Antibody Fv design against a DUF424 domain-containing protein

The binder covered a surface of strands, bordered by loops and helical turns, on a DUF424 domain-containing protein from unclassified archaea. Exposed hydrophobic side chains lay there among polar and acidic ones. All structures and outcomes here were model predictions, plausible but never measured.

Target: MHGLRRQVPHKNMIFSKTHKSGNELLLSACDSSLIGSKLTNGEGGVIEVSENFYGNTETTPEQLLILIRSATIVNLLGQETIKAAAENKICTPENIITIQGVPHAQIFRIF

Starting Fv: VH: EVQLQQSGPELVKPGASVKVSCKASGYTSTFYNIYWVKQNHGESLEWIAYINSPDGFSFYNQKFQGKATVTLDKSSSTAFMHLNSLTSEDSAVYYCARFDFGLLFWGQGTLVTVSA VL: QAVVTQESALTTSPGETVTLTCRSSTGAITTENEGNWVQEKPDHLFSGLIGVANRRNPGVPARFSGSLTGDKAVLTITGAQTEDEAIYFCALEHKQRRVFGGGTKLTVL

A model of the two together, with the target as the first chain:
Amino acid sequence: MHGLRRQVPHKNMIFSKTHKSGNELLLSACDSSLIGSKLTNGEGGVIEVSENFYGNTETTPEQLLILIRSATIVNLLGQETIKAAAENKICTPENIITIQGVPHAQIFRIF
Amino acid sequence: EVQLQQSGPELVKPGASVKVSCKASGYTSTFYNIYWVKQNHGESLEWIAYINSPDGFSFYNQKFQGKATVTLDKSSSTAFMHLNSLTSEDSAVYYCARFDFGLLFWGQGTLVTVSA
Amino acid sequence: QAVVTQESALTTSPGETVTLTCRSSTGAITTENEGNWVQEKPDHLFSGLIGVANRRNPGVPARFSGSLTGDKAVLTITGAQTEDEAIYFCALEHKQRRVFGGGTKLTVL
Repeated sequence: MHGLRRQVPHKNMIFSKTHKSGNELLLSACDSSLIGSKLTNGEGGVIEVSENFYGNTETTPEQLLILIRSATIVNLLGQETIKAAAENKICTPENIITIQGVPHAQIFRIF
Repeated sequence: EVQLQQSGPELVKPGASVKVSCKASGYTSTFYNIYWVKQNHGESLEWIAYINSPDGFSFYNQKFQGKATVTLDKSSSTAFMHLNSLTSEDSAVYYCARFDFGLLFWGQGTLVTVSA
Repeated sequence: QAVVTQESALTTSPGETVTLTCRSSTGAITTENEGNWVQEKPDHLFSGLIGVANRRNPGVPARFSGSLTGDKAVLTITGAQTEDEAIYFCALEHKQRRVFGGGTKLTVL
């Protein structure tokens, strides 16, 4: 049997996408396992974790930090994504909320 | 410069609902938050909720969960806040505020009066 | 919950420099959680003044400036004018919630 069985991912990867509007550059990044999910905050809010917003480009923690350096808005969702940012002091506990157990941060960076 | 125009004042009876609109004009980016704020009789300001334009995420003050619902129509650059089951405690001036590139821009306010 | 504290009232005179302060109950105000200064003039007219990174809103006079000093945010009006008589709110973000101070009523005599 020559079947190419899809490999089970070894771990969550980080997906990211860059969005541009005028002088603003938004970097969205999330754990790859979250794509397609709908998360609710118990307060009526819903995040649809869409590929259109978060992308499908595998991004290493090092690449993520490079992309963040030029971004004016940073939107991060997921444990691995937040860990990478927090370990490099991109976000702090004051930036982070939890939505259905998933950490989320938004950071506005103006240079 | 961003300018926000809110819908006009509302005078309603207890138990009614209102929908406040907030239309943005002038220079408008596609990456912004719309905050909704209540100004109480003592002139204090109370955050109600925000809605995020890029992903549509909304996040509420627990006090207003079930009371307020916020929505955004990107095509018309208009945000809405729906308040239900109104009581006299809901009588206030309500503001939308746009957070855009680190700056706040405010609407003129909408007076809601709930008269028993 | 986070509590944002401001002076309730200050009095100054035209031409004087006045400072308004803003403190957070959750800790120091830093570049990671700095907020906005907002002016309320009579009949509930709100305008943004100062935003992130000490940026002034369009049309705000250069006499208005923001800074972070010690653990607090500071609004400075250098050369106060009579039209600066207003209520000034500090608005901070804490865990993605917008939290307002009680406002400082500035009187210019």

Residues were numbered sequentially along each chain, not by an antibody scheme. Each variant was made from the running best, initially the starting Fv, and compared with it.

Variant 1. Heavy-chain D55, in CDR-H2, lay against target F53 and hydrogen-bonded to target N75. When D55->V was introduced, predicted binding weakened. Valine kept the F53 contact but could not bond to N75. Heavy-chain P54 also left target L26, and light-chain Q96 lost its bond to the target H104 backbone. A branched hydrophobic side chain probably fitted this partly polar spot poorly.

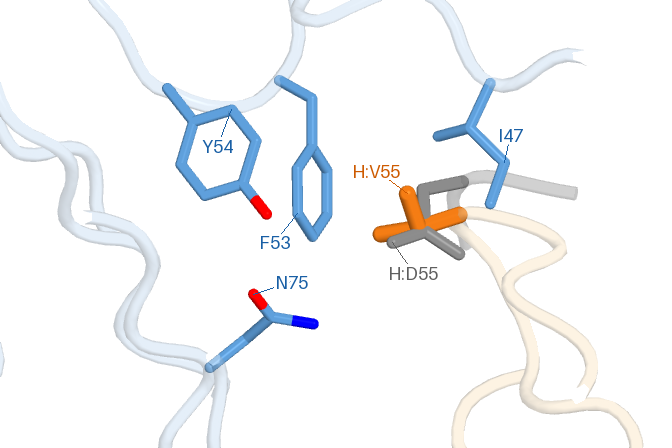
Heavy-chain D55->V near target F53 and N75, with the old side chain gray, the new one orange and target residues blue. Here and below, any dashes link polar atoms that lie close in one sampled model; the text goes by what most predictions agree on, which may be fewer bonds.

Variant 2. The binder was altered by heavy-chain F99->W, at a CDR-H3 ring that rested on target F108. Its modelled grip loosened. Tryptophan still met F108, but contacts shifted elsewhere, with heavy-chain F57 trading target I97 for L77 and light-chain A53 leaving target I110. The larger ring may have nudged neighbouring loops out of place.

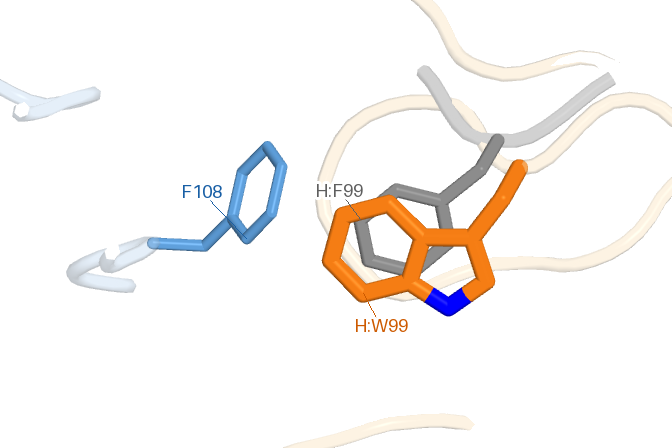
Heavy-chain F99->W beside target F108.

Variant 3. Heavy-chain S29, in CDR-H1, only grazed target S21. Introducing S29->F lowered predicted binding. The phenylalanine found no stable partner, and heavy-chain T30 lost its hydrogen bond to S21. New contacts with target Q106, F108 and R109 elsewhere did not compensate, suggesting that the bulk disturbed the seating of CDR-H1.

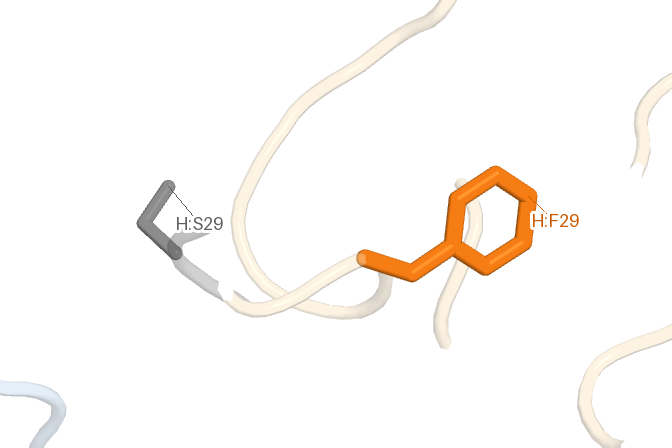
Heavy-chain S29->F, with the old binder laid onto the new pose and no target residue close enough to draw.

Variant 4. Heavy-chain F57 covered target I47, I97 and I99, while light-chain R55, in CDR-L2, leaned on target I110. With heavy-chain F57->G and light-chain R55->H introduced together, computed binding weakened. Histidine retained I110, but glycine only brushed target V46 and I47, and heavy-chain F59 took up I47 and I99. Removing a ring from the isoleucine patch was the likelier cost, though neither mutation was tested alone.

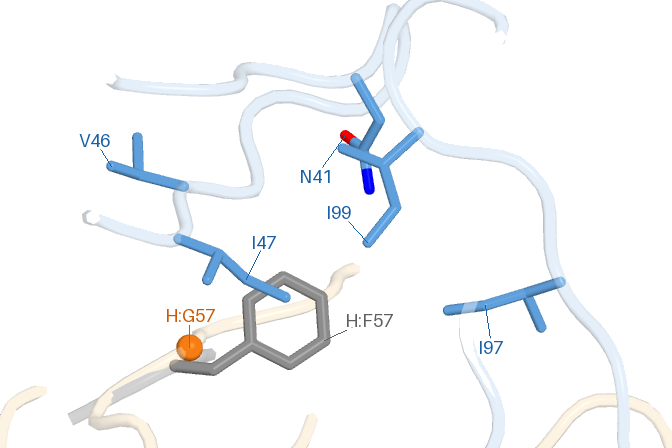
Heavy-chain F57->G among target V46, I47, I97 and I99.

Variant 5. The binder was altered by heavy-chain F31->N, replacing a CDR-H1 ring nestled among target H19, K20, S21, E24, L26 and I73. Its predicted grip loosened greatly. No reliable pose emerged, so new contacts could not be assigned. A small polar amide presumably could not replace the ring's broad nonpolar surface.

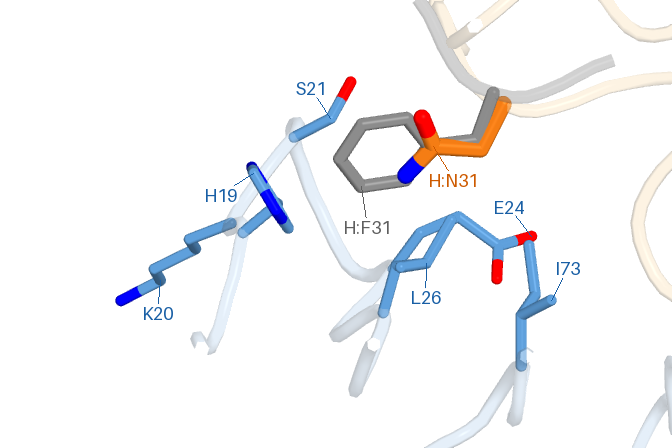
Heavy-chain F31->N with target H19, K20, S21, E24, L26 and I73.

Variant 6. Heavy-chain F31->Y added a hydroxyl to the ring in that same pocket. Introducing it lowered modelled binding. Of the pocket residues, tyrosine held only L26, while heavy-chain P54 lost L26 and heavy-chain D55 lost its bond to target N75. The pocket apparently needed a ring without a polar tip.

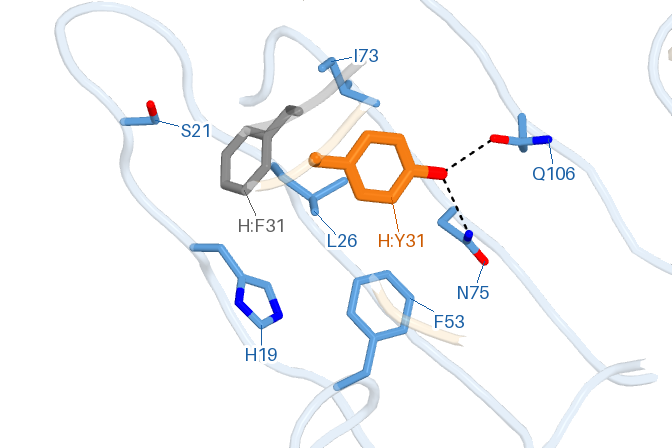
Heavy-chain F31->Y near target H19, S21, L26 and I73.

Variant 7. Heavy-chain D55 still touched target F53 and bonded to N75. When D55->S was introduced, predicted binding stayed about the same, and the running best was retained. Serine kept F53 without the N75 bond, while heavy-chain F57 and F59 rearranged over the target isoleucines. That bond therefore seemed dispensable, and being small and polar may have been what set serine apart from valine.

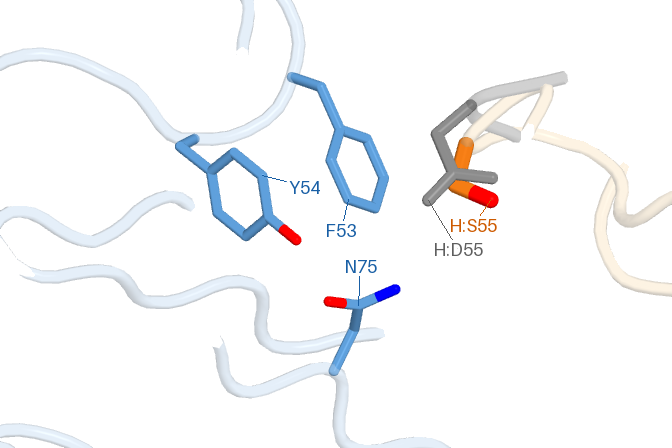
Heavy-chain D55->S beside target F53, Y54 and N75.

Variant 8. The binder was altered by light-chain E32->M, at a CDR-L1 residue that skimmed target T92 and N95. Its computed grip tightened, and this became the running best. Methionine lightly touched those residues and also target K89, I90 and C91, although heavy-chain Q65 lost a bond to the target G42 backbone. A flexible, uncharged side chain probably suited this rim better than a carboxylate, which is costly to shield from water.

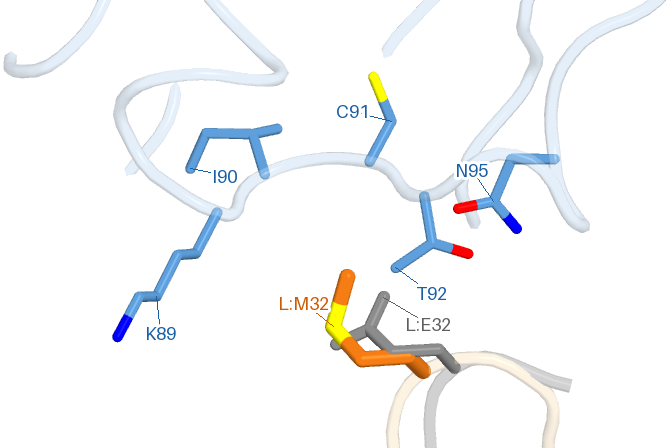
Light-chain E32->M beside target K89, I90, C91, T92 and N95.

Variant 9. Heavy-chain N52, in CDR-H2, hydrogen-bonded to target Q106. Introducing N52->Q raised predicted binding, and the mutation was carried forward. Glutamine kept the bond. Heavy-chain F101 gained target N23 and light-chain R55 settled on target I110, while heavy-chain P54 and D55 released target L26 and N75, respectively. The longer amide may have allowed a better overall fit, but these mixed changes gave no clear explanation.

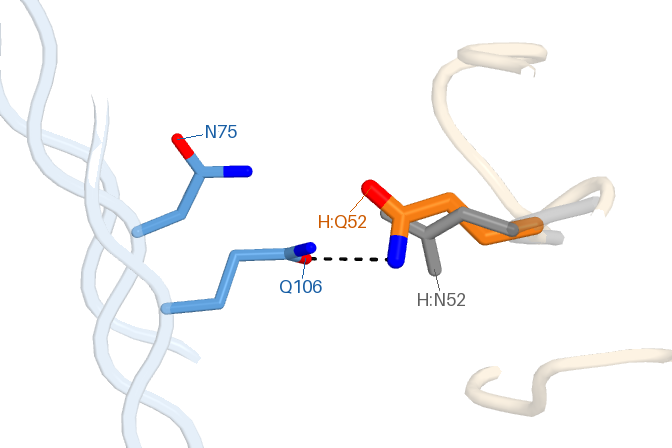
Heavy-chain N52->Q near target N75 and Q106.

Variant 10. Heavy-chain G102, in CDR-H3, made only glancing contact with target I110. When G102->T was introduced, modelled binding weakened. Threonine pressed against target E24 and the pose shifted, pulling heavy-chain T30 from target S21 and heavy-chain F31 from target H19 and K20. Heavy-chain F101 moved onto target S21 and L26. The position seemed to lack room for a side chain.

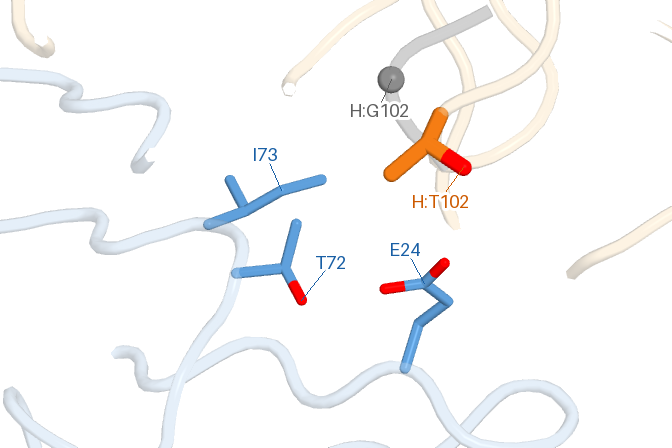
Heavy-chain G102->T near target E24, T72 and I73, with the old binder laid onto the new pose.

Variant 11. The binder was altered by light-chain Q96->N. This CDR-L3 glutamine lay on target I97 and hydrogen-bonded to target Q106 and to both the backbone and side chain of target H104. The predicted grip loosened sharply. Asparagine kept only I97, and heavy-chain Y50 also lost its Q106 bond. One methylene shorter, the amide probably could not reach its partners.

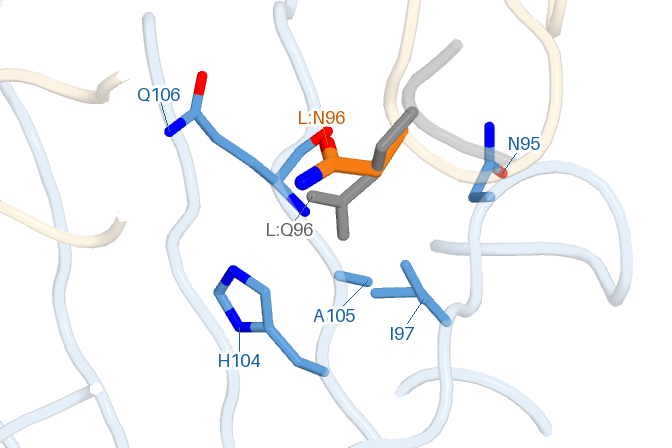
Light-chain Q96->N with target I97, H104 and Q106.

Variant 12. Heavy-chain N33, in CDR-H1, and heavy-chain G102 lightly touched target F108 and I110, respectively. Introducing N33->I with G102->D lowered computed binding greatly. Isoleucine packed against F108, but aspartate sat near the like charge of target E24, as heavy-chain D100 already did. Heavy-chain T30 and F31 lost the same contacts as with G102->T. This pointed to crowding and repulsion at position 102, though the pairing left each mutation's share uncertain.

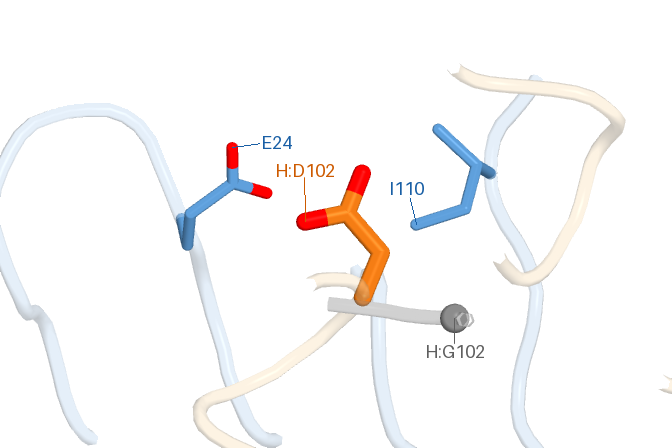
Heavy-chain G102->D near target E24 and I110.

Variant 13. In the running best, heavy-chain D55 touched target F53 without bonding to N75. When D55->K was introduced, predicted binding weakened. Lysine kept F53, but heavy-chain Y50 and Q52 both lost their bonds to target Q106, and heavy-chain F31 lost target K20. New bonds from heavy-chain T30 and N33 did not offset this. The long, positive side chain may have displaced CDR-H2.

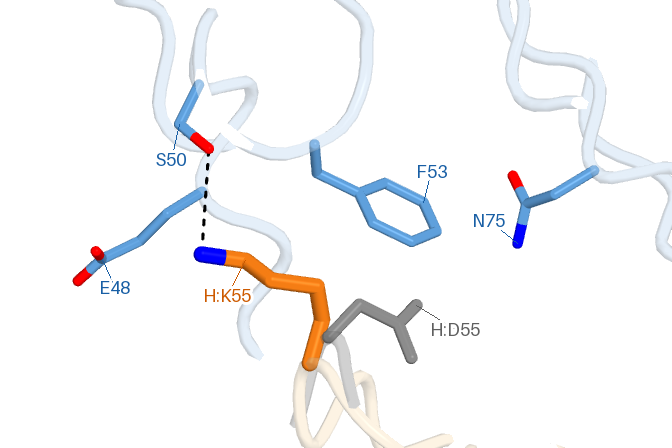
Heavy-chain D55->K near target E48, S50, F53 and N75.

Variant 14. The binder was altered by heavy-chain N33->R and light-chain H94->V. The asparagine had just reached target F108, and the CDR-L3 histidine had rested on target E94. The modelled grip tightened, and both mutations joined the running best. Arginine bonded to target Q106 and lay against F108, valine only grazed E94, and heavy-chain D55 regained target N75. Arginine can both donate hydrogen bonds and pack against rings, making it a plausible contributor, but neither mutation was isolated.

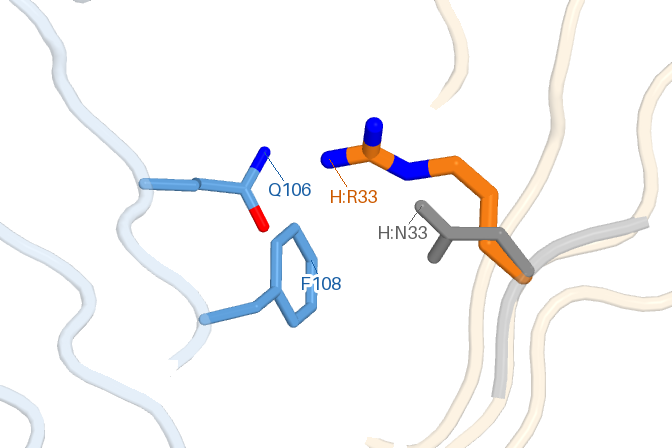
Heavy-chain N33->R beside target Q106 and F108.

Variant 15. Light-chain V94->Y replaced the valine that had scant contact with target E94. Introducing it left predicted binding about the same, and valine was retained. Tyrosine packed against E94, and light-chain N33 gained a hydrogen bond to that glutamate. Extra contact at this probably exposed edge seemed to count for little.

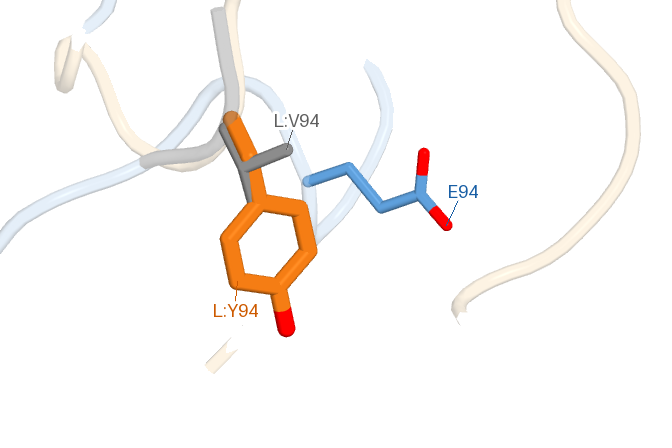
Light-chain V94->Y beside target E94.

The best design overall was variant 14, carrying heavy-chain N33->R and N52->Q with light-chain E32->M and H94->V. Its predicted binding was far better than that of the starting Fv, and its interface was modelled with confidence.

Final Fv: VH: EVQLQQSGPELVKPGASVKVSCKASGYTSTFYRIYWVKQNHGESLEWIAYIQSPDGFSFYNQKFQGKATVTLDKSSSTAFMHLNSLTSEDSAVYYCARFDFGLLFWGQGTLVTVSA VL: QAVVTQESALTTSPGETVTLTCRSSTGAITTMNEGNWVQEKPDHLFSGLIGVANRRNPGVPARFSGSLTGDKAVLTITGAQTEDEAIYFCALEVKQRRVFGGGTKLTVL

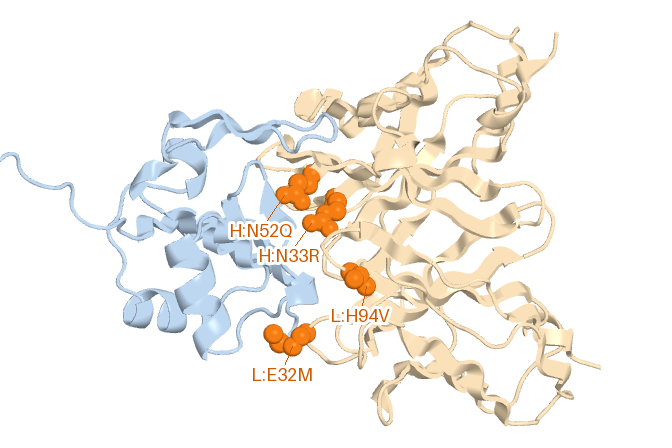
The whole final complex, with the target pale blue, the binder pale orange and side chains that differ from the start as orange spheres.

The predictions favored phenylalanines on this target's nonpolar patches: heavy-chain F31 in the pocket by target L26 and I73, heavy-chain F99 on target F108, and probably heavy-chain F57 over target I47 and I99. Around target Q106 they favored long hydrogen-bonding side chains, namely light-chain Q96, which also held target H104, heavy-chain Q52 and probably heavy-chain R33, alongside heavy-chain Y50. At the edges, methionine suited light-chain 32 near target C91, aspartate or serine suited heavy-chain 55, and light-chain 94 accepted valine or tyrosine.

The predictions argued against polar groups at heavy-chain 31, added bulk at heavy-chain 29 or 99, valine or lysine at heavy-chain 55, and a shorter amide at light-chain 96. They favored leaving glycine at heavy-chain 102 and, more tentatively, keeping further negative charge away from target E24.